Fitting a minibinder to a hemerythrin-like protein

How do you cover a greasy patch of protein that has charges running through it? That is the problem posed by our target, a hemerythrin-like domain-containing protein from Rhodospirillales. Its mostly helical site sets phenylalanines and valines beside lysine, arginine and glutamate, and burying a charge without a partner generally costs energy.

Here is the target: MEFGDQFKASWKDSFIVGDSEIDAQHRAFFDEIMAVAQALDRGEGREAVIAFYRVFYGALRVHFRDEEAMLARVAFPDIEEHHAEHQALLASVAAVEGMLLTGEGVDQWRFVVKRLFVALVEHIAGTDMRYKAHLRDFRRKLSPCPERLRRIP

And here is the starting minibinder, 65 residues long: SRREEIRRAIEEEQERLRRRSGEMIEFLYSFLEDIKRLLERNPSPETENIVAALLAEARRAERLL

This is the structural model for those sequences.
């Protein structure tokens, strides 16, 4: 079995949080993980993983910025805790760079990819699910009444 | 010892994963092998902390799969 095959169909519909742009960004991360795993199967080396890591880390920072902006717009009450989880995840991912620079052989490069995938799944399917119901409820409240004063039931 | 406790916890998690199937579960099993090797090759308190954290992350990911 190829290493990349472990990531085939790794995205699940249960990972959907309900914001189209955030969901698209989430899906793209899974595609990138599979792509770099397939590059290692083709015999591409450390340079492919370093390039992927740097693009992935940069994209993750942008994604967290966008996600936190969305959470602020919907007045998510635990946004401070969510931000702290984002910072912890960024620190965890940043620590992986040293392993890329000092690692040898395909097993080490595969481990880096596995580590990033675990972090991604934990964040999206775990941490991000905490805001899913809030986002759904917020969008239902505001969609039908854009210009009128709020009606008290 | 702490290193032996962490190694045993990894192996227990791997045993739990053996009762399940799927490509994501195989991935988690192989990841646990990797962190066990990291622990065994680099005996230090710093490595123990890193591996314990990675094990905790794997356990959380497993619950989500």
């Amino acid at each position: 079995m190829e290493f990349g095959d472990q990531f085939k169909a790794s995205w699940k519909d249960s990972f959907i949080v309900g914001d189209s742009e955030i969901d698209a960004q989430h899906r793209a991360f899974f595609d990138e993980i599979m792509a770099v795993a397939q590059a290692l199967d083709r015999g591409e080396g450390r340079e492919a993983v370093i390039a992927f890591y740097r693009v992935f880390y940069g994209a993750l920072r942008v994604h967290f910025r966008d996600e936190e902006a969305m959470l602020a717009r919907v007045a998510f009450p635990d946004i401070e805790e969510h931000h702290a989880e984002h910072q912890a995840l960024l620190a965890s991912v940043a620590a992986v760079e040293g392993m890329l620079l000092t690692g040898e052989g395909v097993d080490q490069w595969r481990f880096v990819v596995k580590r990033l995938f675990v972090a991604l799944v934990e964040h999206i399917a775990g941490t991000d699910m905490r805001y899913k119901a809030h986002l759904r409820d917020f969008r239902r409240k505001l969609s039908p009444c854009p210009e009128r004063l709020r009606r008290i039931p | 010892s702490r290193r032996e406790e962490i190694r045993r916890a990894i192996e227990e998690e791997q045993e739990r994963l053996r009762r399940r199937s799927g490509e994501m579960i195989e991935f988690l099993y192989s990841f646990l092998e990797d962190i066990k090797r990291l622990l065994e090759r680099n005996p230090s308190p710093e490595t123990e902390n890193i591996v314990a954290a990675l094990l905790a992350e794997a356990r959380r990911a497993e619950r989500l799969l």

The binder's second helix lies against target F111, K114, F117 and V118, while its third runs past target R115, E122 and A125. However plausible they seem, all the structures and binding effects here are predictions, not measurements.

1. We begin with two binder mutations, M24E and F31Y. M24 rests against target S10 and F117, and F31 sits among target F111, K114, R115 and V118. Predicted affinity turns out about the same, so we keep the starting design. The glutamate trades methionine's contacts for a salt bridge to target K12, while the tyrosine keeps phenylalanine's neighbours. Both mutations could be neutral, or they could cancel.

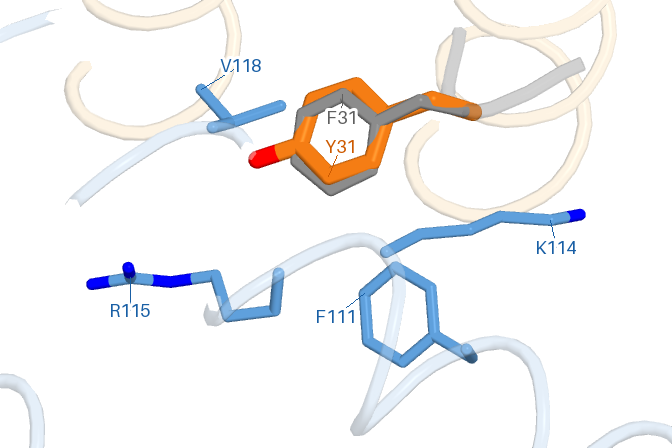
F31Y beside target F111, K114, R115 and V118, with the old side chain gray, the new one orange and target residues blue. Throughout, dashed lines are the polar contacts of just the one model drawn; the description keeps to bonds found in a majority of the models.

2. Now take F31Y alone, at the ring that meets target F111, K114, R115 and V118. In the modelled complex this change greatly enhances affinity, giving a new best design so far. Y31 has the same partners, and binder L38, E57 and L64 gain contacts with target F111, V118 and V121, respectively. The hydroxyl may suit the charged surroundings, although no hydrogen bond appears. Looking back, M24E probably offset this benefit.

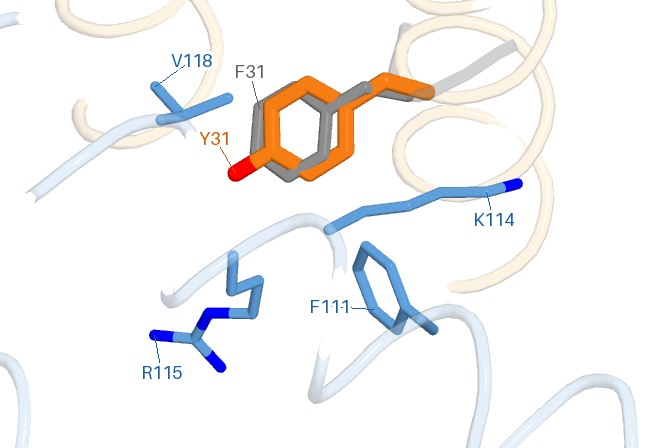
F31Y among target F111, K114, R115 and V118.

3. With Y31 in place, L38R replaces a leucine that leans on target F111. Put simply, the binder is expected to stick far less tightly, and leucine stays. The arginine still reaches F111 and hydrogen-bonds to target Q108, but the third helix loses contacts with target V118 and F117. The new bond apparently cannot pay for a poorer fit elsewhere.

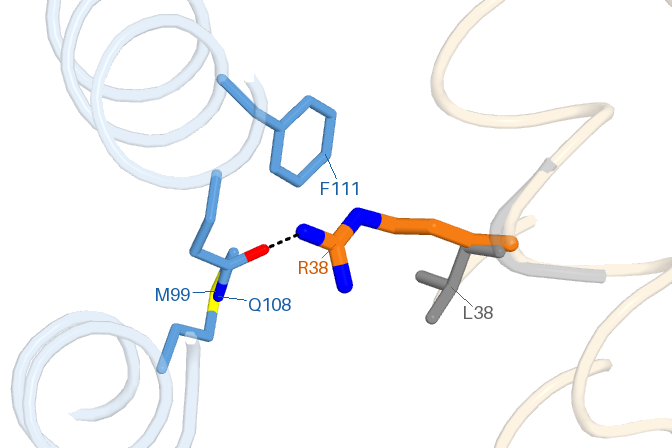
L38R with target M99, Q108 and F111.

4. E23P changes a second-helix glutamate that only grazes target A9. The computed change in binding is a large decrease, so we leave it behind. Proline meets target Q6 and the binder shifts, with its M24 leaving target S10 and its F27 leaving target F7 and V118 for other contacts. Proline lacks a backbone amide hydrogen and may distort the helix carrying both residues.

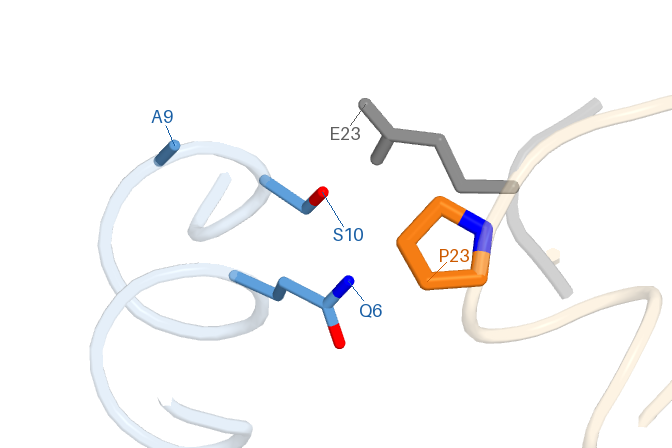
E23P near target Q6, A9 and S10.

5. This variant pairs Y31Q with A58W. Y31 touches target F111, K114, R115 and V118, while A58, on the third helix, just brushes V118. According to the model, the pair probably impairs recognition severely, and neither is kept. No reliable bound arrangement emerges. Losing the ring or crowding in a tryptophan could each be responsible.

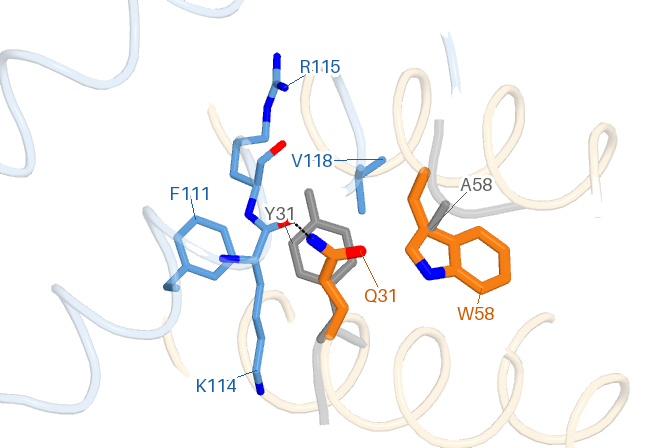
Y31Q and A58W with target F111, K114, R115 and V118.

6. E57Q neutralizes a third-helix glutamate that touches target V118 and lies near the similarly charged target E122. Against the best design so far, predicted affinity is similar, so E57 remains. Glutamine keeps the V118 contact and hydrogen-bonds to E122. That looks like better chemistry, but perhaps water already softens the repulsion.

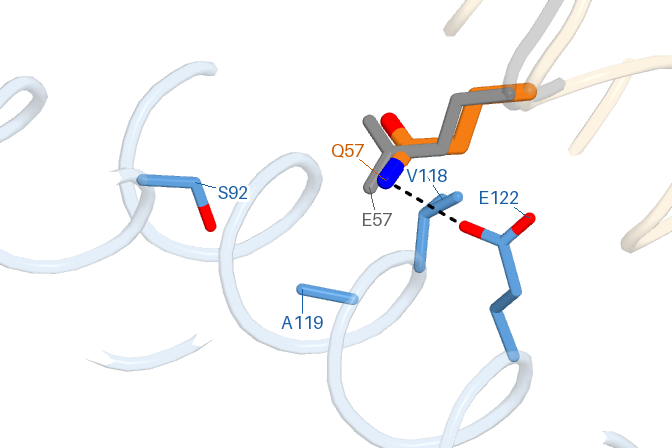
E57Q with target S92, V118, A119 and E122.

7. Near the binder's C-terminus, L64M replaces a leucine lying across target V121, E122, A125 and G126. Modelled affinity comes out lower, and we keep leucine. Methionine reaches the same residues, so the contacts don't explain the drop. One possibility is the cost of ordering a more flexible side chain.

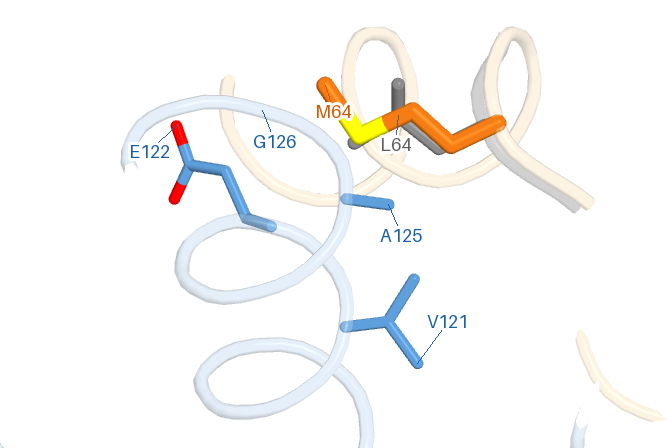
L64M against target V121, E122, A125 and G126.

8. Next come I35L and R60I together. I35 touches target F111, and R60 lies against target E122 in a salt bridge. The variant strongly reduces computed affinity and is set aside. Both new residues reach the same partners, but the bridge is gone and several other contacts loosen, even as binder E57 pairs with target R115. The lost bridge is a reasonable suspect, though I35L may contribute.

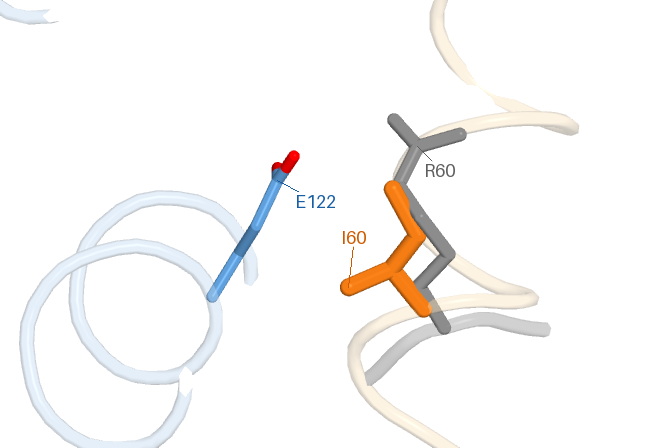
R60I beside target E122.

9. Y31Q returns, now with I35M. Both original residues touch target F111, and Y31 also meets target K114, R115 and V118. In plain terms, the prediction is a much looser hold, so neither goes forward. The binder cannot be placed with confidence. Both variants carrying Y31Q end this way, which points toward the missing ring without isolating it.

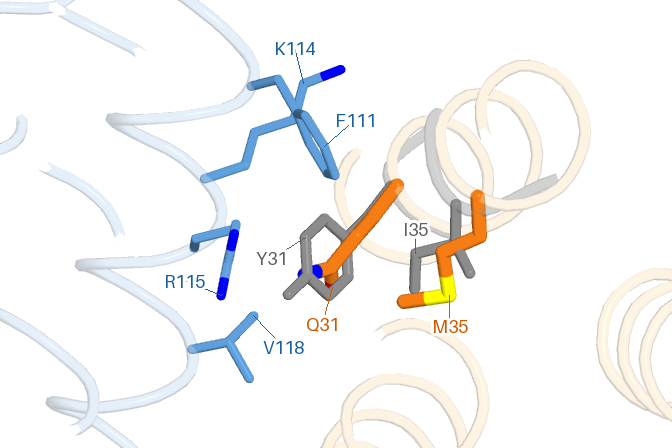
Y31Q and I35M laid onto the earlier design's pose, with target F111, K114, R115 and V118.

10. One helical turn from the tyrosine, F27L replaces a ring that contacts target F7, K114, F117 and V118. The calculation gives an increase in binding, and this becomes the best design so far. Leucine keeps F7, K114 and F117 and exchanges V118 for target Q6. The third helix adjusts too, with binder E57 gaining target E122 and binder A61 gaining target V121, while the tip loses some contact. The smaller side chain may let both helices settle more comfortably.

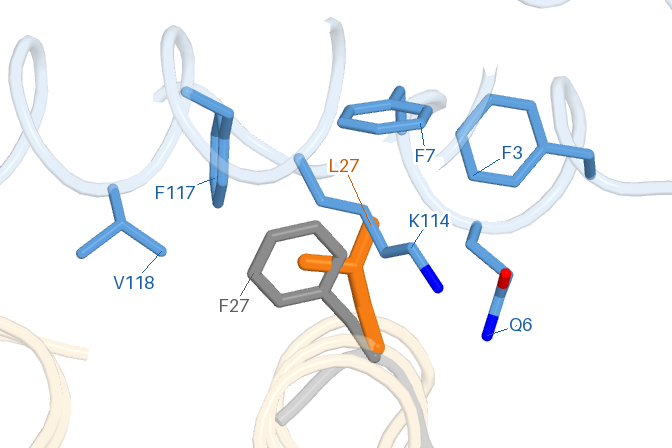
F27L among target F3, Q6, F7, K114, F117 and V118.

11. On the design carrying L27 and Y31, E26A trims a glutamate that merely skims target M1 and Q6. The model says recognition probably stays intact, and the mutation is not adopted. Alanine hardly reaches Q6, suggesting that this peripheral position contributes little.

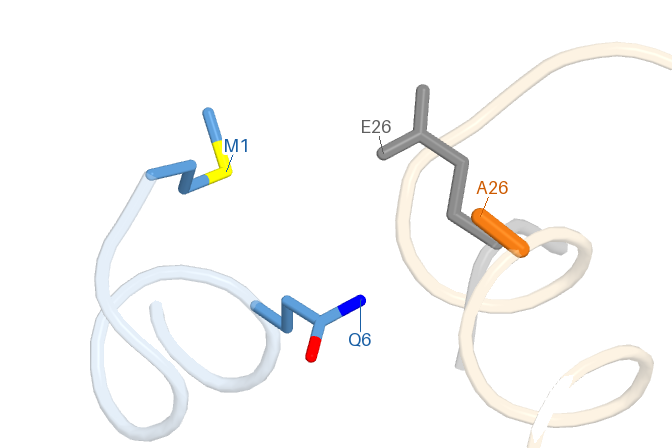
E26A near target M1 and Q6.

12. Y31V puts a short, branched residue where tyrosine spans target F111, K114, R115 and V118. Compared with the best design so far, expected affinity is far lower, so tyrosine stays. Valine reaches only K114, and binder A61 and L64 come away from target V121. Here position 31 is changed alone, and the likely lesson is that its reach matters, although valine is also a relatively poor helix former.

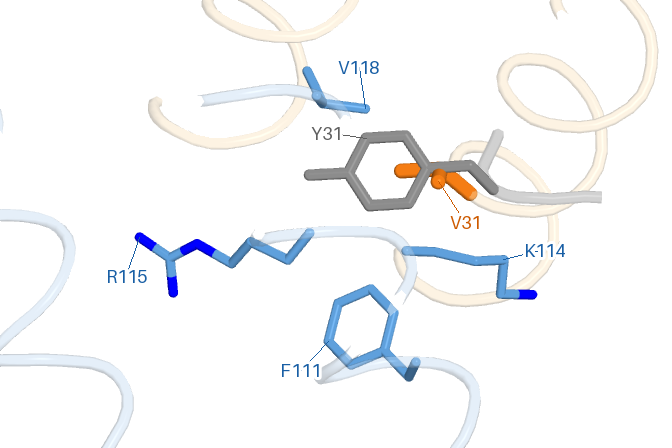
Y31V with target F111, K114, R115 and V118.

13. Consider S30A with Y31M. S30 hydrogen-bonds to target K114, which Y31 also touches along with target F111, R115 and V118. Predicted affinity proves much lower, and both mutations are dropped. There is no trustworthy complex to inspect. Removing a hydrogen bond and a ring around the same lysine could explain it, but we cannot divide the blame.

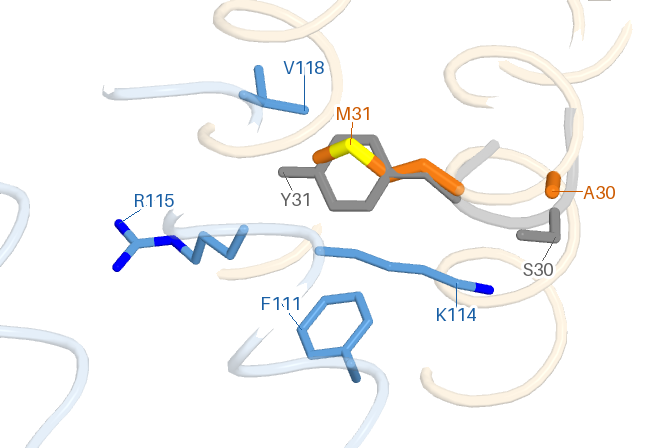
S30A and Y31M with target F111, K114, R115 and V118.

14. E26A now accompanies L27M. E26 lies at the fringe of target M1 and Q6, while L27 nestles against target Q6, F7, K114 and F117. For the modelled complex, the variant is roughly affinity-neutral, and the best design so far stands. Methionine keeps all of leucine's partners, and alanine just grazes Q6. Position 27 seems to tolerate another nonpolar chain of similar size.

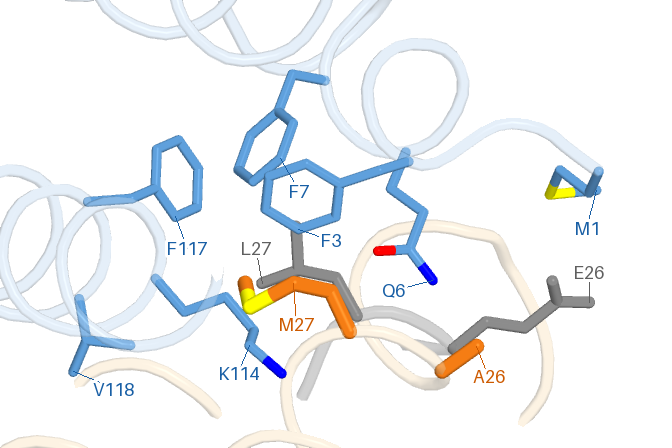
E26A and L27M with target residues including Q6, F7, K114 and F117.

15. D34I replaces an aspartate that touches target F111 and forms a salt bridge with target K114. Simply put, the binder is predicted to grip far more weakly, so aspartate stays. No convincing binding geometry is found. Isoleucine might seem a natural neighbour for F111, but it probably leaves the lysine without a countercharge.

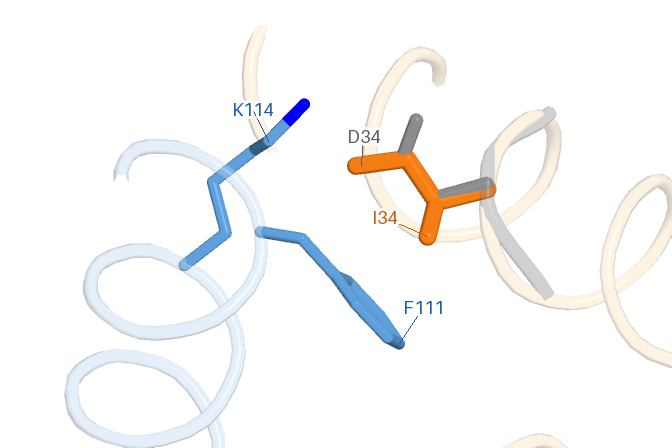
D34I laid onto the earlier design's pose, with target F111 and K114.

16. L27D introduces a carboxylate where leucine meets target Q6, F7, K114 and F117. Computed binding shows a steep decrease, and we retain leucine. The binder's placement becomes uncertain. Phenylalanine, leucine and methionine all offer nonpolar surface here, whereas aspartate would presumably have to shed water beside aromatic rings, a cost the nearby lysine may not repay.

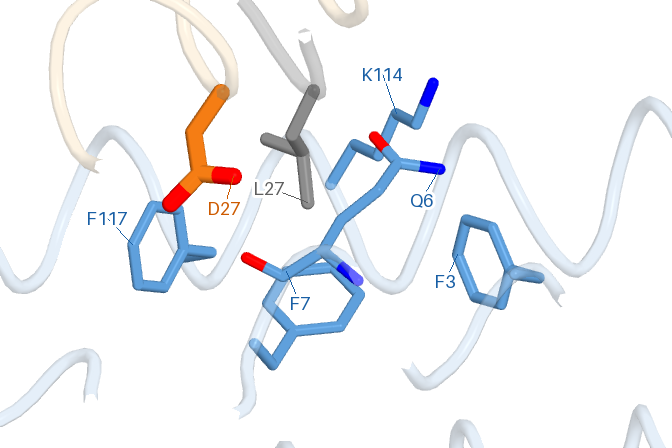
L27D among target F3, Q6, F7, K114 and F117.

17. Back on the third helix, L54S changes a leucine resting against target R115. By the model's account, this probably impairs recognition, and it is not kept. Serine makes only glancing contact with target F111 and R115, and binder A61 loses target V121. Arginine has a hydrocarbon stem as well as a charge, and leucine likely covers it better.

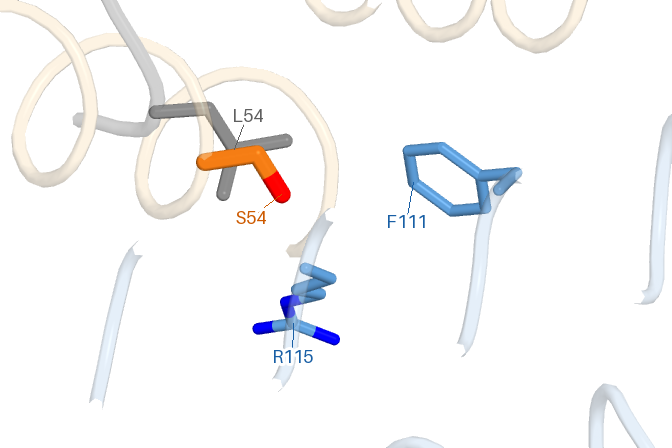
L54S near target F111 and R115.

18. E57Q reappears, joined by A61V. E57 now touches target V118, A119 and the like-charged E122, while A61 touches target V121. Relative to the best design so far, predicted affinity is higher, and both mutations go forward. Q57 keeps V118 and hydrogen-bonds to E122, and V61 spreads across V118, V121 and E122, although binder R60, L64 and L65 give up some contact. Valine plausibly fills space that alanine left open.

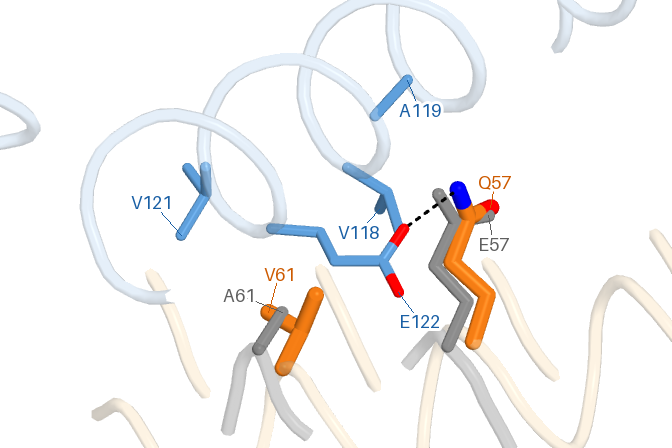
E57Q and A61V with target V118, A119, V121 and E122.

19. Keeping V61, Q57E reverts the glutamine that touches target V118 and hydrogen-bonds to target E122. Modelled affinity turns out essentially unchanged, so Q57 stays. Glutamate contacts target V118, A119 and E122, bringing like charges together again. Elsewhere, binder E23 meets target M1, and binder L65 makes a backbone hydrogen bond with target K12. Since the swap at 57 matters little in either direction, A61V probably supplied the preceding gain.

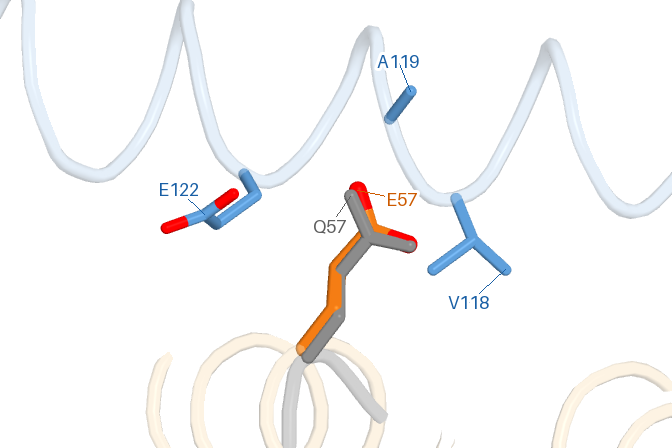
Q57E with target V118, A119 and E122.

The best design overall is variant 18, carrying F27L, F31Y, E57Q and A61V. It is predicted to bind far better than the start, and its interface is modelled with confidence.

Its sequence is: SRREEIRRAIEEEQERLRRRSGEMIELLYSYLEDIKRLLERNPSPETENIVAALLAQARRVERLL

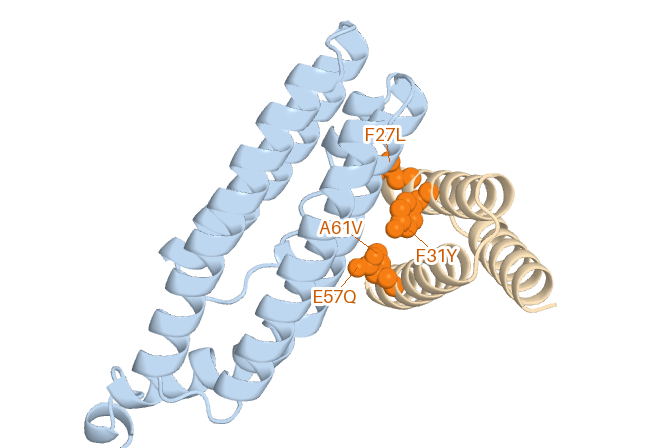
The whole final complex, with the target pale blue, the binder pale orange and side chains that differ from the start as orange spheres.

So what does this target want from a binder? Above all, the predictions favor tyrosine at binder position 31, lying across target F111, K114, R115 and V118. They favor a medium-sized nonpolar residue at 27, leucine or methionine, against target F7 and F117, and valine at 61 over target V118 and V121. Around these, they prefer leucine to the alternatives tried at 38, 54 and 64, and probably methionine at 24.

For the target's charges, the predictions support keeping binder D34 paired with target K114. Binder S30, which also meets that lysine, and binder R60, which pairs with target E122, look worth keeping too, though neither was changed alone. Binder positions 26 and 57 appear more forgiving. What the predictions discourage is proline at 23, charge in place of the nonpolar residues at 27 or 38, a small polar residue at 54, and losing the ring at 31 or the carboxylate at 34.